User: The target is a DUF1493 family protein from unclassified Duganella.

Target sequence: MKNYIWNELENFVRKEVGVFPAKILKRDTSLEDDLDVTGDDSDIFMEKFFGHFQVNVGDFDIDRYFSGEGGGLLGMLTKAILLKNAGKPNKIPLTLGMLEKAIVLKIWDTKQIESGI

Starting binder: SEEPTEEEAREIRARIEALVLREYPGFEPEDLEGVSIRNLFRALSLEDRIEVHVRALRMVREAAERAAQ

A model of the two together, with the target as the first chain:
Amino acid sequence: MKNYIWNELENFVRKEVGVFPAKILKRDTSLEDDLDVTGDDSDIFMEKFFGHFQVNVGDFDIDRYFSGEGGGLLGMLTKAILLKNAGKPNKIPLTLGMLEKAIVLKIWDTKQIESGI
Amino acid sequence: SEEPTEEEAREIRARIEALVLREYPGFEPEDLEGVSIRNLFRALSLEDRIEVHVRALRMVREAAERAAQ
Repeated sequence: MKNYIWNELENFVRKEVGVFPAKILKRDTSLEDDLDVTGDDSDIFMEKFFGHFQVNVGDFDIDRYFSGEGGGLLGMLTKAILLKNAGKPNKIPLTLGMLEKAIVLKIWDTKQIESGI
Repeated sequence: SEEPTEEEAREIRARIEALVLREYPGFEPEDLEGVSIRNLFRALSLEDRIEVHVRALRMVREAAERAAQ
């Protein structure tokens, strides 16, 4: 049985991202690399996340975590053929575990959230 | 220029859903509601992902050819 915060986070992510029912979500699951949250969708997701969980935005820097490059439908299909993404060398993966930490802290504090990476 | 129209995107999604239901016979169409097209596509086998990709490229190419007439 998952703890209360994790369960609420998982339900939120499944609904907002449109996660496939059989996909197992873990704390190391990356929003961009594993769930294809990119481009304008990343802005929308994070805004809803902070609002839903009442997490202070703090020092959150979206460009630290998201490439901003979405591409159109054809670009997405091309990338997904391999089902394989490493994080970009100059971007930090934003994982569900980091979102969970932000909920516990009630603020996005980059130093605390990224500790243990 | 090379992006599908909204109608073509709906057709691509419909094909993806059909393939997902074939590969996951325990699911019903309503289980796929709210799932993003990206996550549906990523649930497919490699063979089916290739089929969808080829279909999408053909649709866009044919639309571009009609527009050039």

Expert: All structures and binding changes here come from a model's predictions of each variant's interface, not from measurements.

User: How would you describe the impact of N39F on binding?

Expert: Negative, most likely. The binder's Asn39, in helix 2, hydrogen-bonds to the backbone of the target's Gly18. A phenyl ring cannot make that bond, which may be why the model finds no reliable placement for this design.

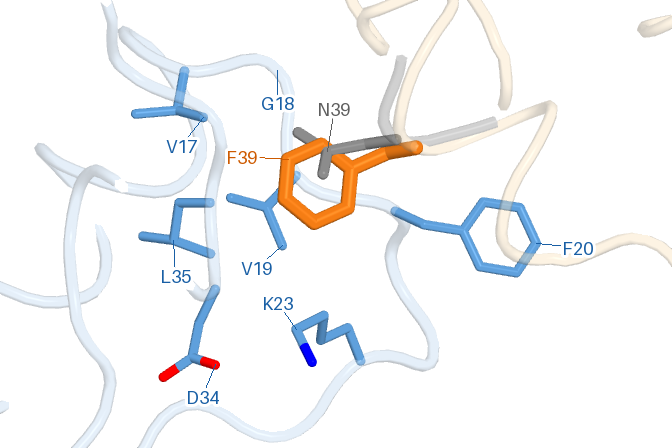
N39F near the target's Gly18 and Leu35, with the old side chain gray, the new one orange and target residues blue. The close-ups each come from a single predicted structure, whose polar contacts are dashed; the description keeps to bonds found in a majority of the models.

User: Does combining I12M, F27I and R42L impair binding?

Expert: Yes, predicted binding is impaired, and the docking becomes uncertain. In the baseline, the best design so far, the binder's Ile12 touches the target's Leu73, Phe27 lies against Phe20 and Pro21, and Arg42 only grazes the surface. No single change can be blamed.

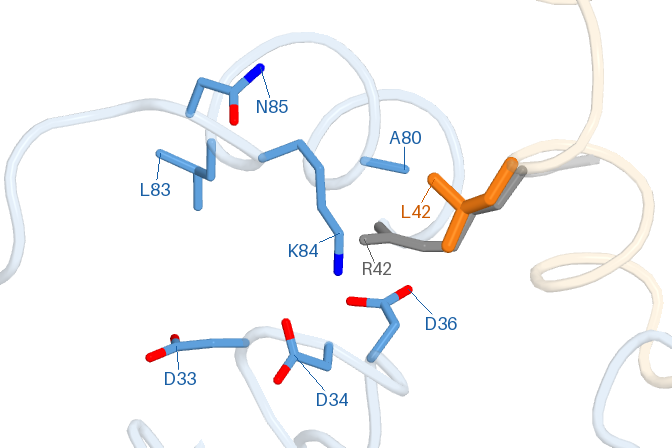
R42L near the target's Asp33, Asp34 and Ala80.

User: Is it true that P4L, S36A and F41R together would leave binding unaffected?

Expert: No, binding is expected to drop, with no dependable arrangement of the complex. The binder's Pro4 normally meets the target's Leu73 and Leu74, Ser36 bonds backbone to backbone with Gly18, and Phe41 covers Leu77, Ala80 and Ile81. Putting a charge on that last, greasy patch is a plausible cause, though it is not isolated.

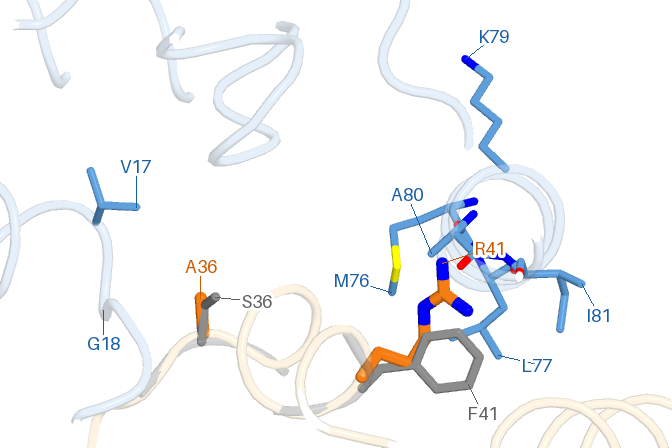
F41R and S36A, laid onto the baseline's pose, near the target's Gly18, Leu77 and Ile81.

User: What is the impact of R42L alone?

Expert: Negligible, most likely. The binder's loosely engaged Arg42 becomes a leucine resting on the target's Ala80, while contacts elsewhere with Gly18 and Leu74 fade. This suggests the earlier combined loss involved I12M or F27I. The baseline stays.

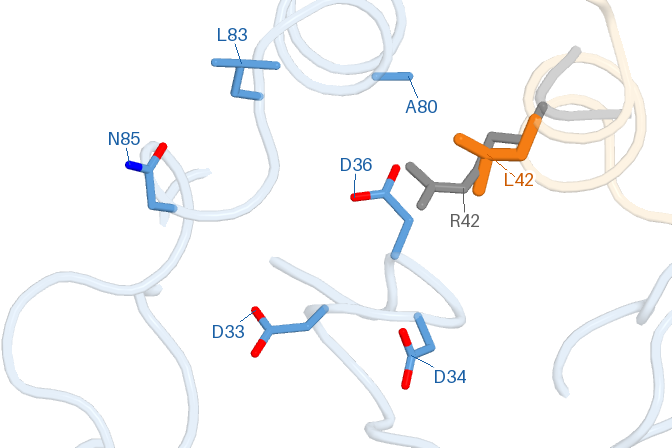
R42L beside the target's Asp36 and Ala80.

User: Does H53F impair binding?

Expert: No, modelled binding is left intact. The binder's His53, in helix 3, touches the target's Leu77, Thr78 and Ile81 and hydrogen-bonds to Thr78. Phenylalanine loses the bond but keeps those neighbours and adds Leu74, apparently an even trade. It is not retained.

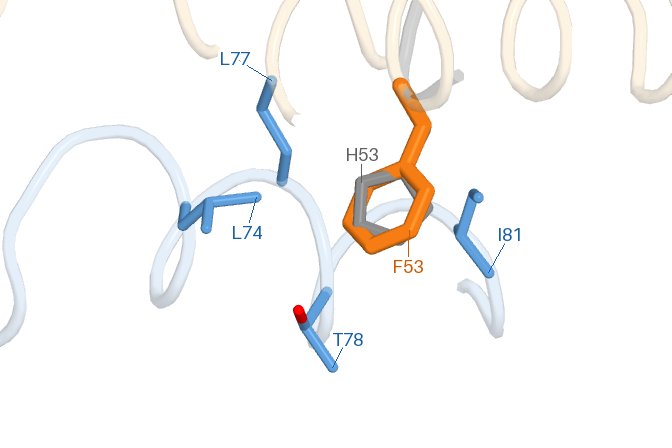
H53F among the target's Leu74, Leu77, Thr78 and Ile81.

User: Would Y24I leave binding unaffected?

Expert: No, predicted binding falls. The binder's loop residue Tyr24 sits against the target's Phe20, and with isoleucine the model cannot settle on a binding mode. A shorter, branched side chain probably covers that ring less well than another aromatic does.

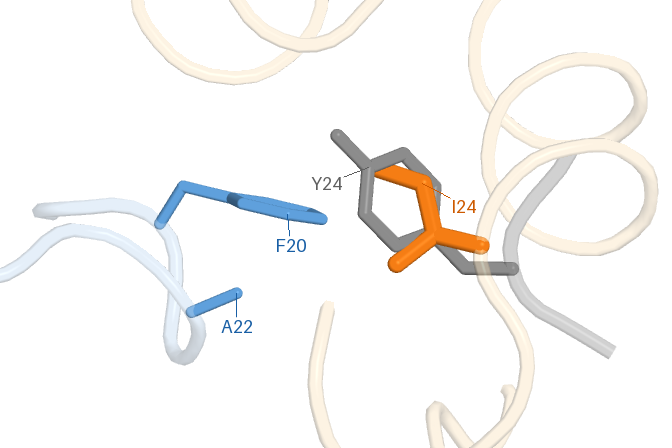
Y24I, laid onto the baseline's pose, near the target's Phe20 and Ala22.

User: How would you describe the impact of N39Q?

Expert: Strongly positive, by prediction. The binder's Asn39 bonded to the target's Gly18 backbone. Glutamine instead hydrogen-bonds to the backbones of Asp34 and Leu35 and to Asp36, while leaning on Leu35. Its extra methylene seems to bring the amide within reach of a richer set of partners. This becomes the baseline.

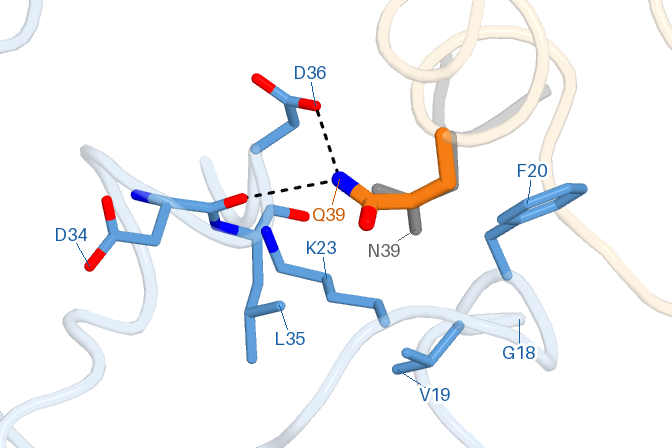
N39Q with the target's Gly18, Asp34, Leu35 and Asp36.

User: Does F27Y weaken binding?

Expert: No, computed binding holds about level. The binder's Phe27 lies along the target's Phe20, Pro21 and Ala22, and tyrosine keeps the latter pair while slipping off Phe20. The hydroxyl finds no bonding partner on the target, and the baseline stands.

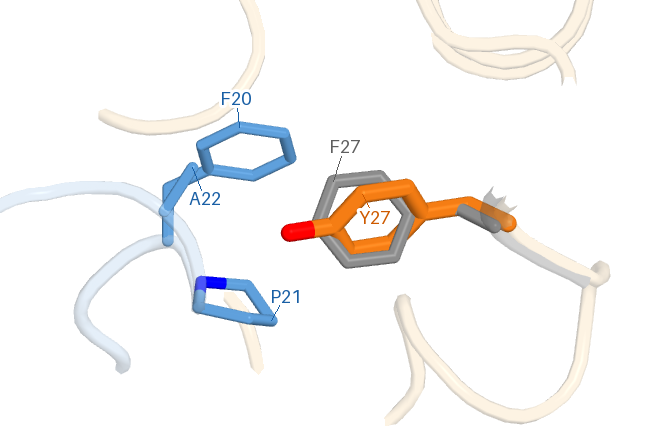
F27Y beside the target's Phe20, Pro21 and Ala22.

User: Is it true that Y24W, R38S and H53I together would leave binding unaffected?

Expert: No, binding is predicted to rise. The binder's Trp24 keeps the target's Phe20 and extends to Ala22. Arg38 had a salt bridge to Asp41 and contacts with Asp36, Thr38 and Met76, whereas serine touches and hydrogen-bonds to just Asp36. Ile53 gives up histidine's contacts, including the Thr78 bond, and meets Ala80.

The broader ring and the added hydrophobicity may help, but the credit cannot be divided. All three changes enter the baseline.

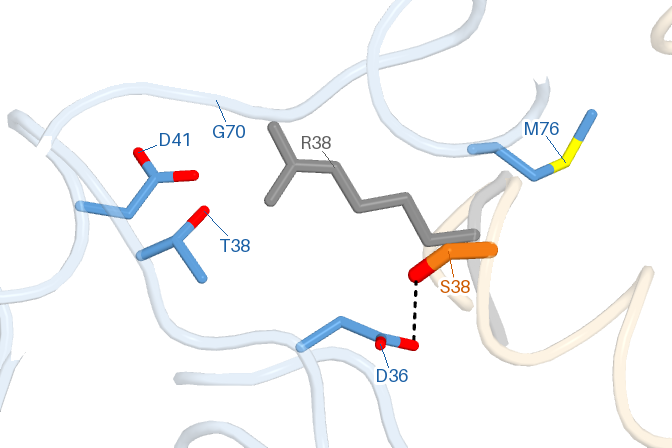
R38S near the target's Asp36, Thr38, Asp41 and Met76.

User: What impact does Q39M have?

Expert: A negative one, most likely. Methionine at binder position 39 touches the target's Val19, Lys23 and Leu35, but loses glutamine's hydrogen bonds to Asp34, Leu35 and Asp36. The two are similar in length, so the amide appears to matter as well as the reach.

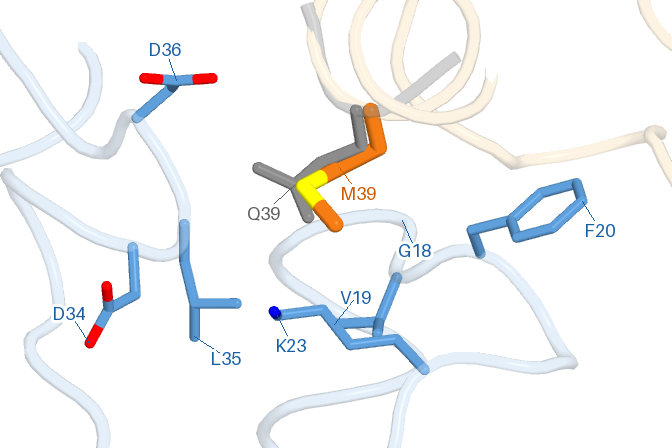
Q39M among the target's Val19, Lys23, Leu35 and Asp36.

User: Do V35T, R42K and L57I together impair binding?

Expert: No, expected binding is much the same. The binder's Thr35 keeps valine's contacts with the target's Gly18 and Phe20 but drops Val19. Lys42 preserves arginine's salt bridge to Asp36 and its bond to the Asp33 backbone, and Ile57 meets Ile81 as leucine did. Shape and charge are largely conserved, and none of these changes is kept.

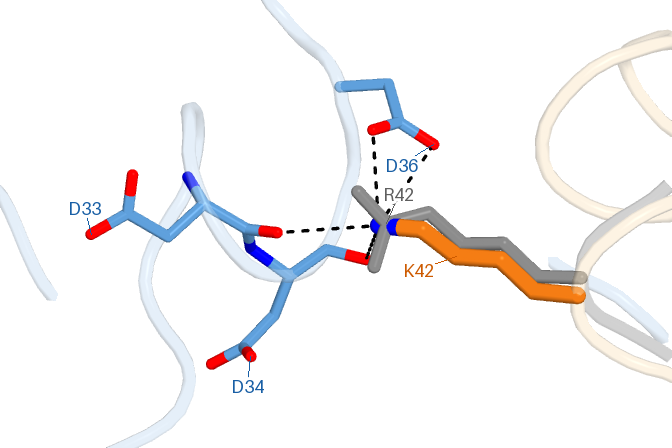
R42K near the target's Asp33, Asp34 and Asp36.

User: Would I37F leave binding unaffected?

Expert: No, predicted binding drops sharply. The binder's Ile37, in helix 2, only brushes the target's Gly72, Leu73 and Met76. Phenylalanine presses against Leu73 and Met76, but the binder's Leu40 loses Phe20 and Ile53 loses Ala80. The ring may wedge the surfaces apart, gaining contact locally at the expense of the overall fit.

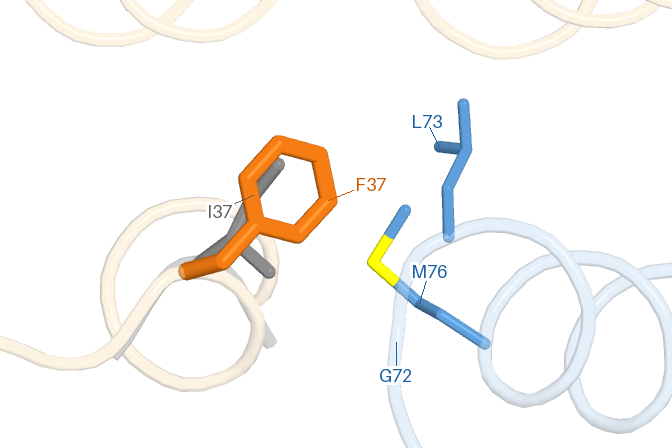
I37F by the target's Gly72, Leu73 and Met76.

User: How would you describe the joint impact of V20I, A43S and I53F?

Expert: Strongly negative, most likely, and the binder's position becomes uncertain. Its Val20 and Ala43 both border the target's Phe20, while Ile53 touches Ala80. Extra bulk or polarity around Phe20 could be responsible. Phenylalanine at 53 was tolerated earlier, but on a different baseline, so it cannot be cleared.

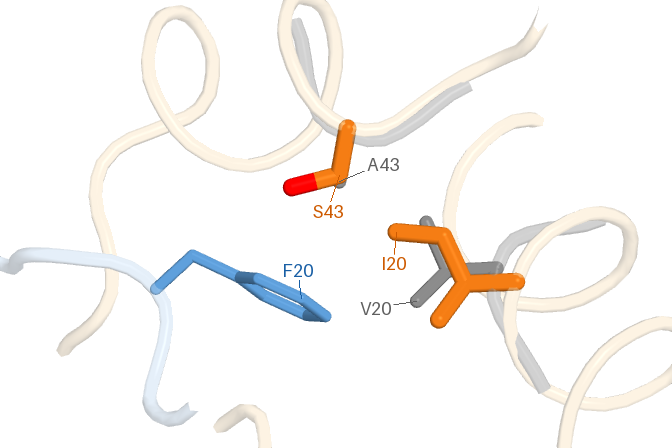
V20I and A43S, laid onto the baseline's pose, around the target's Phe20.

User: Does the combination of V35Y, V52T and A56M impair binding?

Expert: Yes, severely in the prediction, which yields no trustworthy docking. The binder's Val35 fits against the target's Gly18, Val19 and Phe20, Val52 skims Met76, and Ala56 touches Leu77. Tyrosine and methionine are much larger than what they replace, so crowding is plausible, though the effects cannot be separated.

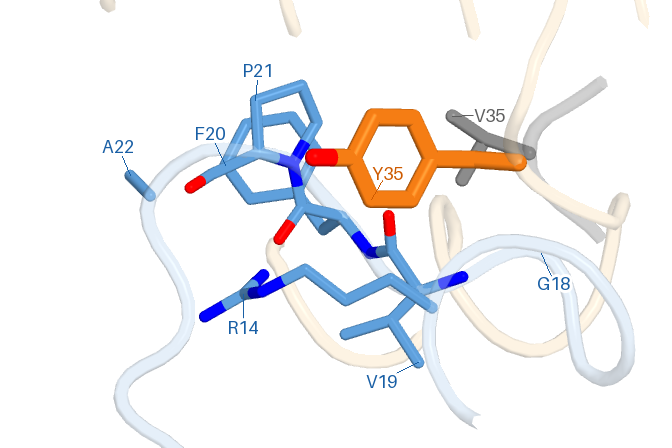
V35Y, laid onto the baseline's pose, near the target's Gly18, Val19 and Phe20.

User: Is it true that F27Y would leave binding unaffected on the present baseline?

Expert: Yes, it is computed to be essentially unaffected. This time the binder's Tyr27 matches phenylalanine's contacts with the target's Phe20, Pro21 and Ala22. Either ring seems to serve, and Phe27 stays.

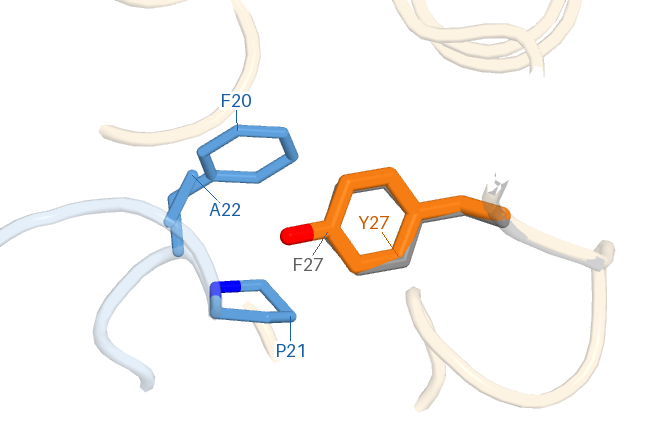
F27Y along the target's Phe20, Pro21 and Ala22.

User: What is the impact of Q39N?

Expert: Negative, most likely. Back as asparagine, binder residue 39 returns to the target's Gly18 backbone and abandons Asp34, Leu35 and Asp36. The binder's Arg42 also loses its salt bridge to Asp36. Glutamine's length therefore appears to matter on this baseline too.

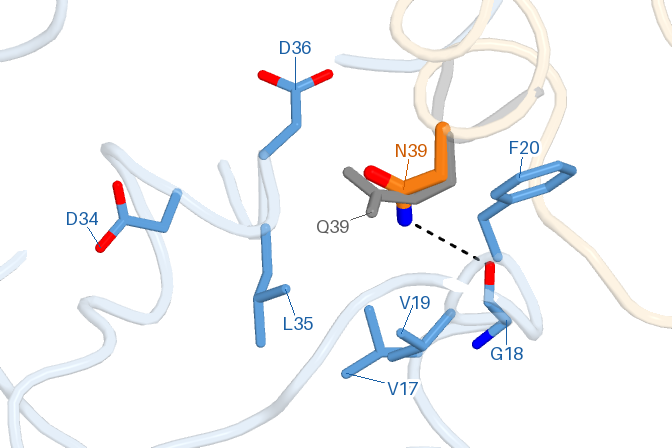
Q39N near the target's Gly18, Asp34, Leu35 and Asp36.

User: Does A63R impair binding?

Expert: No, it improves predicted binding and joins the baseline. Neither alanine nor arginine at this helix 3 position makes lasting contact with the target. Elsewhere, the binder's Glu3 now touches the target's Gly72 and hydrogen-bonds to the Leu73 and Leu74 backbones, while contacts from Leu32 and Phe41 to Phe20 and Met76, respectively, fade. The effect may be indirect, and the contacts do not show how it arises.

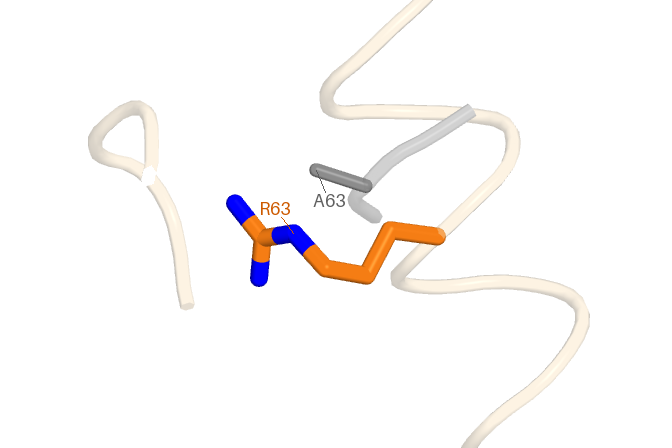
A63R, with no target residue close enough to be drawn.

User: Would I53E leave binding unaffected?

Expert: No, modelled binding falls steeply, and no convincing complex emerges. In this baseline the binder's Ile53 nestles against the target's Leu77 and Ile81. Histidine, phenylalanine and isoleucine have each been accommodated here, so the likely problem is burying a negative charge against hydrophobic side chains.

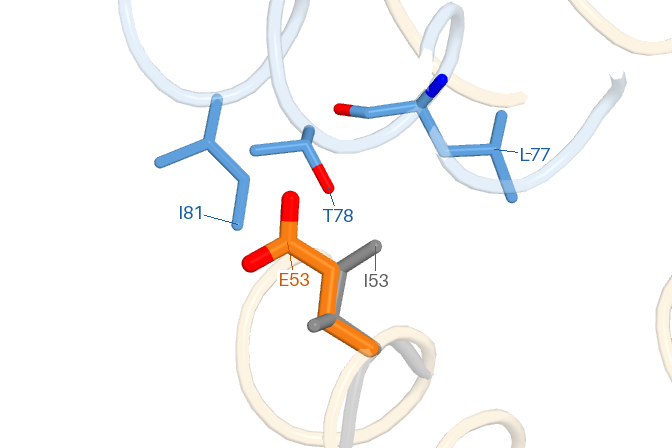
I53E, laid onto the baseline's pose, near the target's Leu77, Thr78 and Ile81.

User: Which design is best overall?

Expert: The one carrying Y24W, R38S, N39Q, H53I and A63R. It is predicted to bind far better than the starting binder, and the model is confident about its interface.

Final binder: SEEPTEEEAREIRARIEALVLREWPGFEPEDLEGVSISQLFRALSLEDRIEVIVRALRMVRERAERAAQ

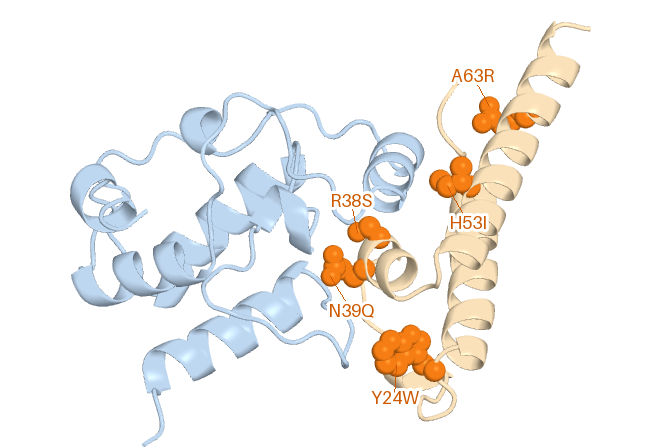
The whole final complex, with the target pale blue, the binder pale orange and side chains that differ from the start as orange spheres.

User: What does this target want from a binder?

Expert: The predictions favor covering two hydrophobic patches and bonding to an acidic stretch. The target's Phe20 is surrounded by the binder's Val20, Trp24, Phe27, Val35, Leu40 and Ala43, with aromatic rings preferred at 24 and either phenylalanine or tyrosine suiting 27. The target's Leu77 and Ile81 take nonpolar side chains, here Phe41 and Ile53, while Pro4 and Ile37 meet Leu73.

At the target's Asp33 to Asp36, the clearest preference is glutamine at binder position 39, which offers both reach and hydrogen bonding. Ser38 and a positive residue at 42 also engage Asp36, although their separate value is unproven. Arg63 is favored without touching the target.

The predictions argue against a shorter or nonpolar residue at 39, isoleucine at 24, a bulky ring at 37 and a negative charge at 53. From combined changes only, they also caution against a charge at 41 and against crowding the compact residues around the target's Phe20.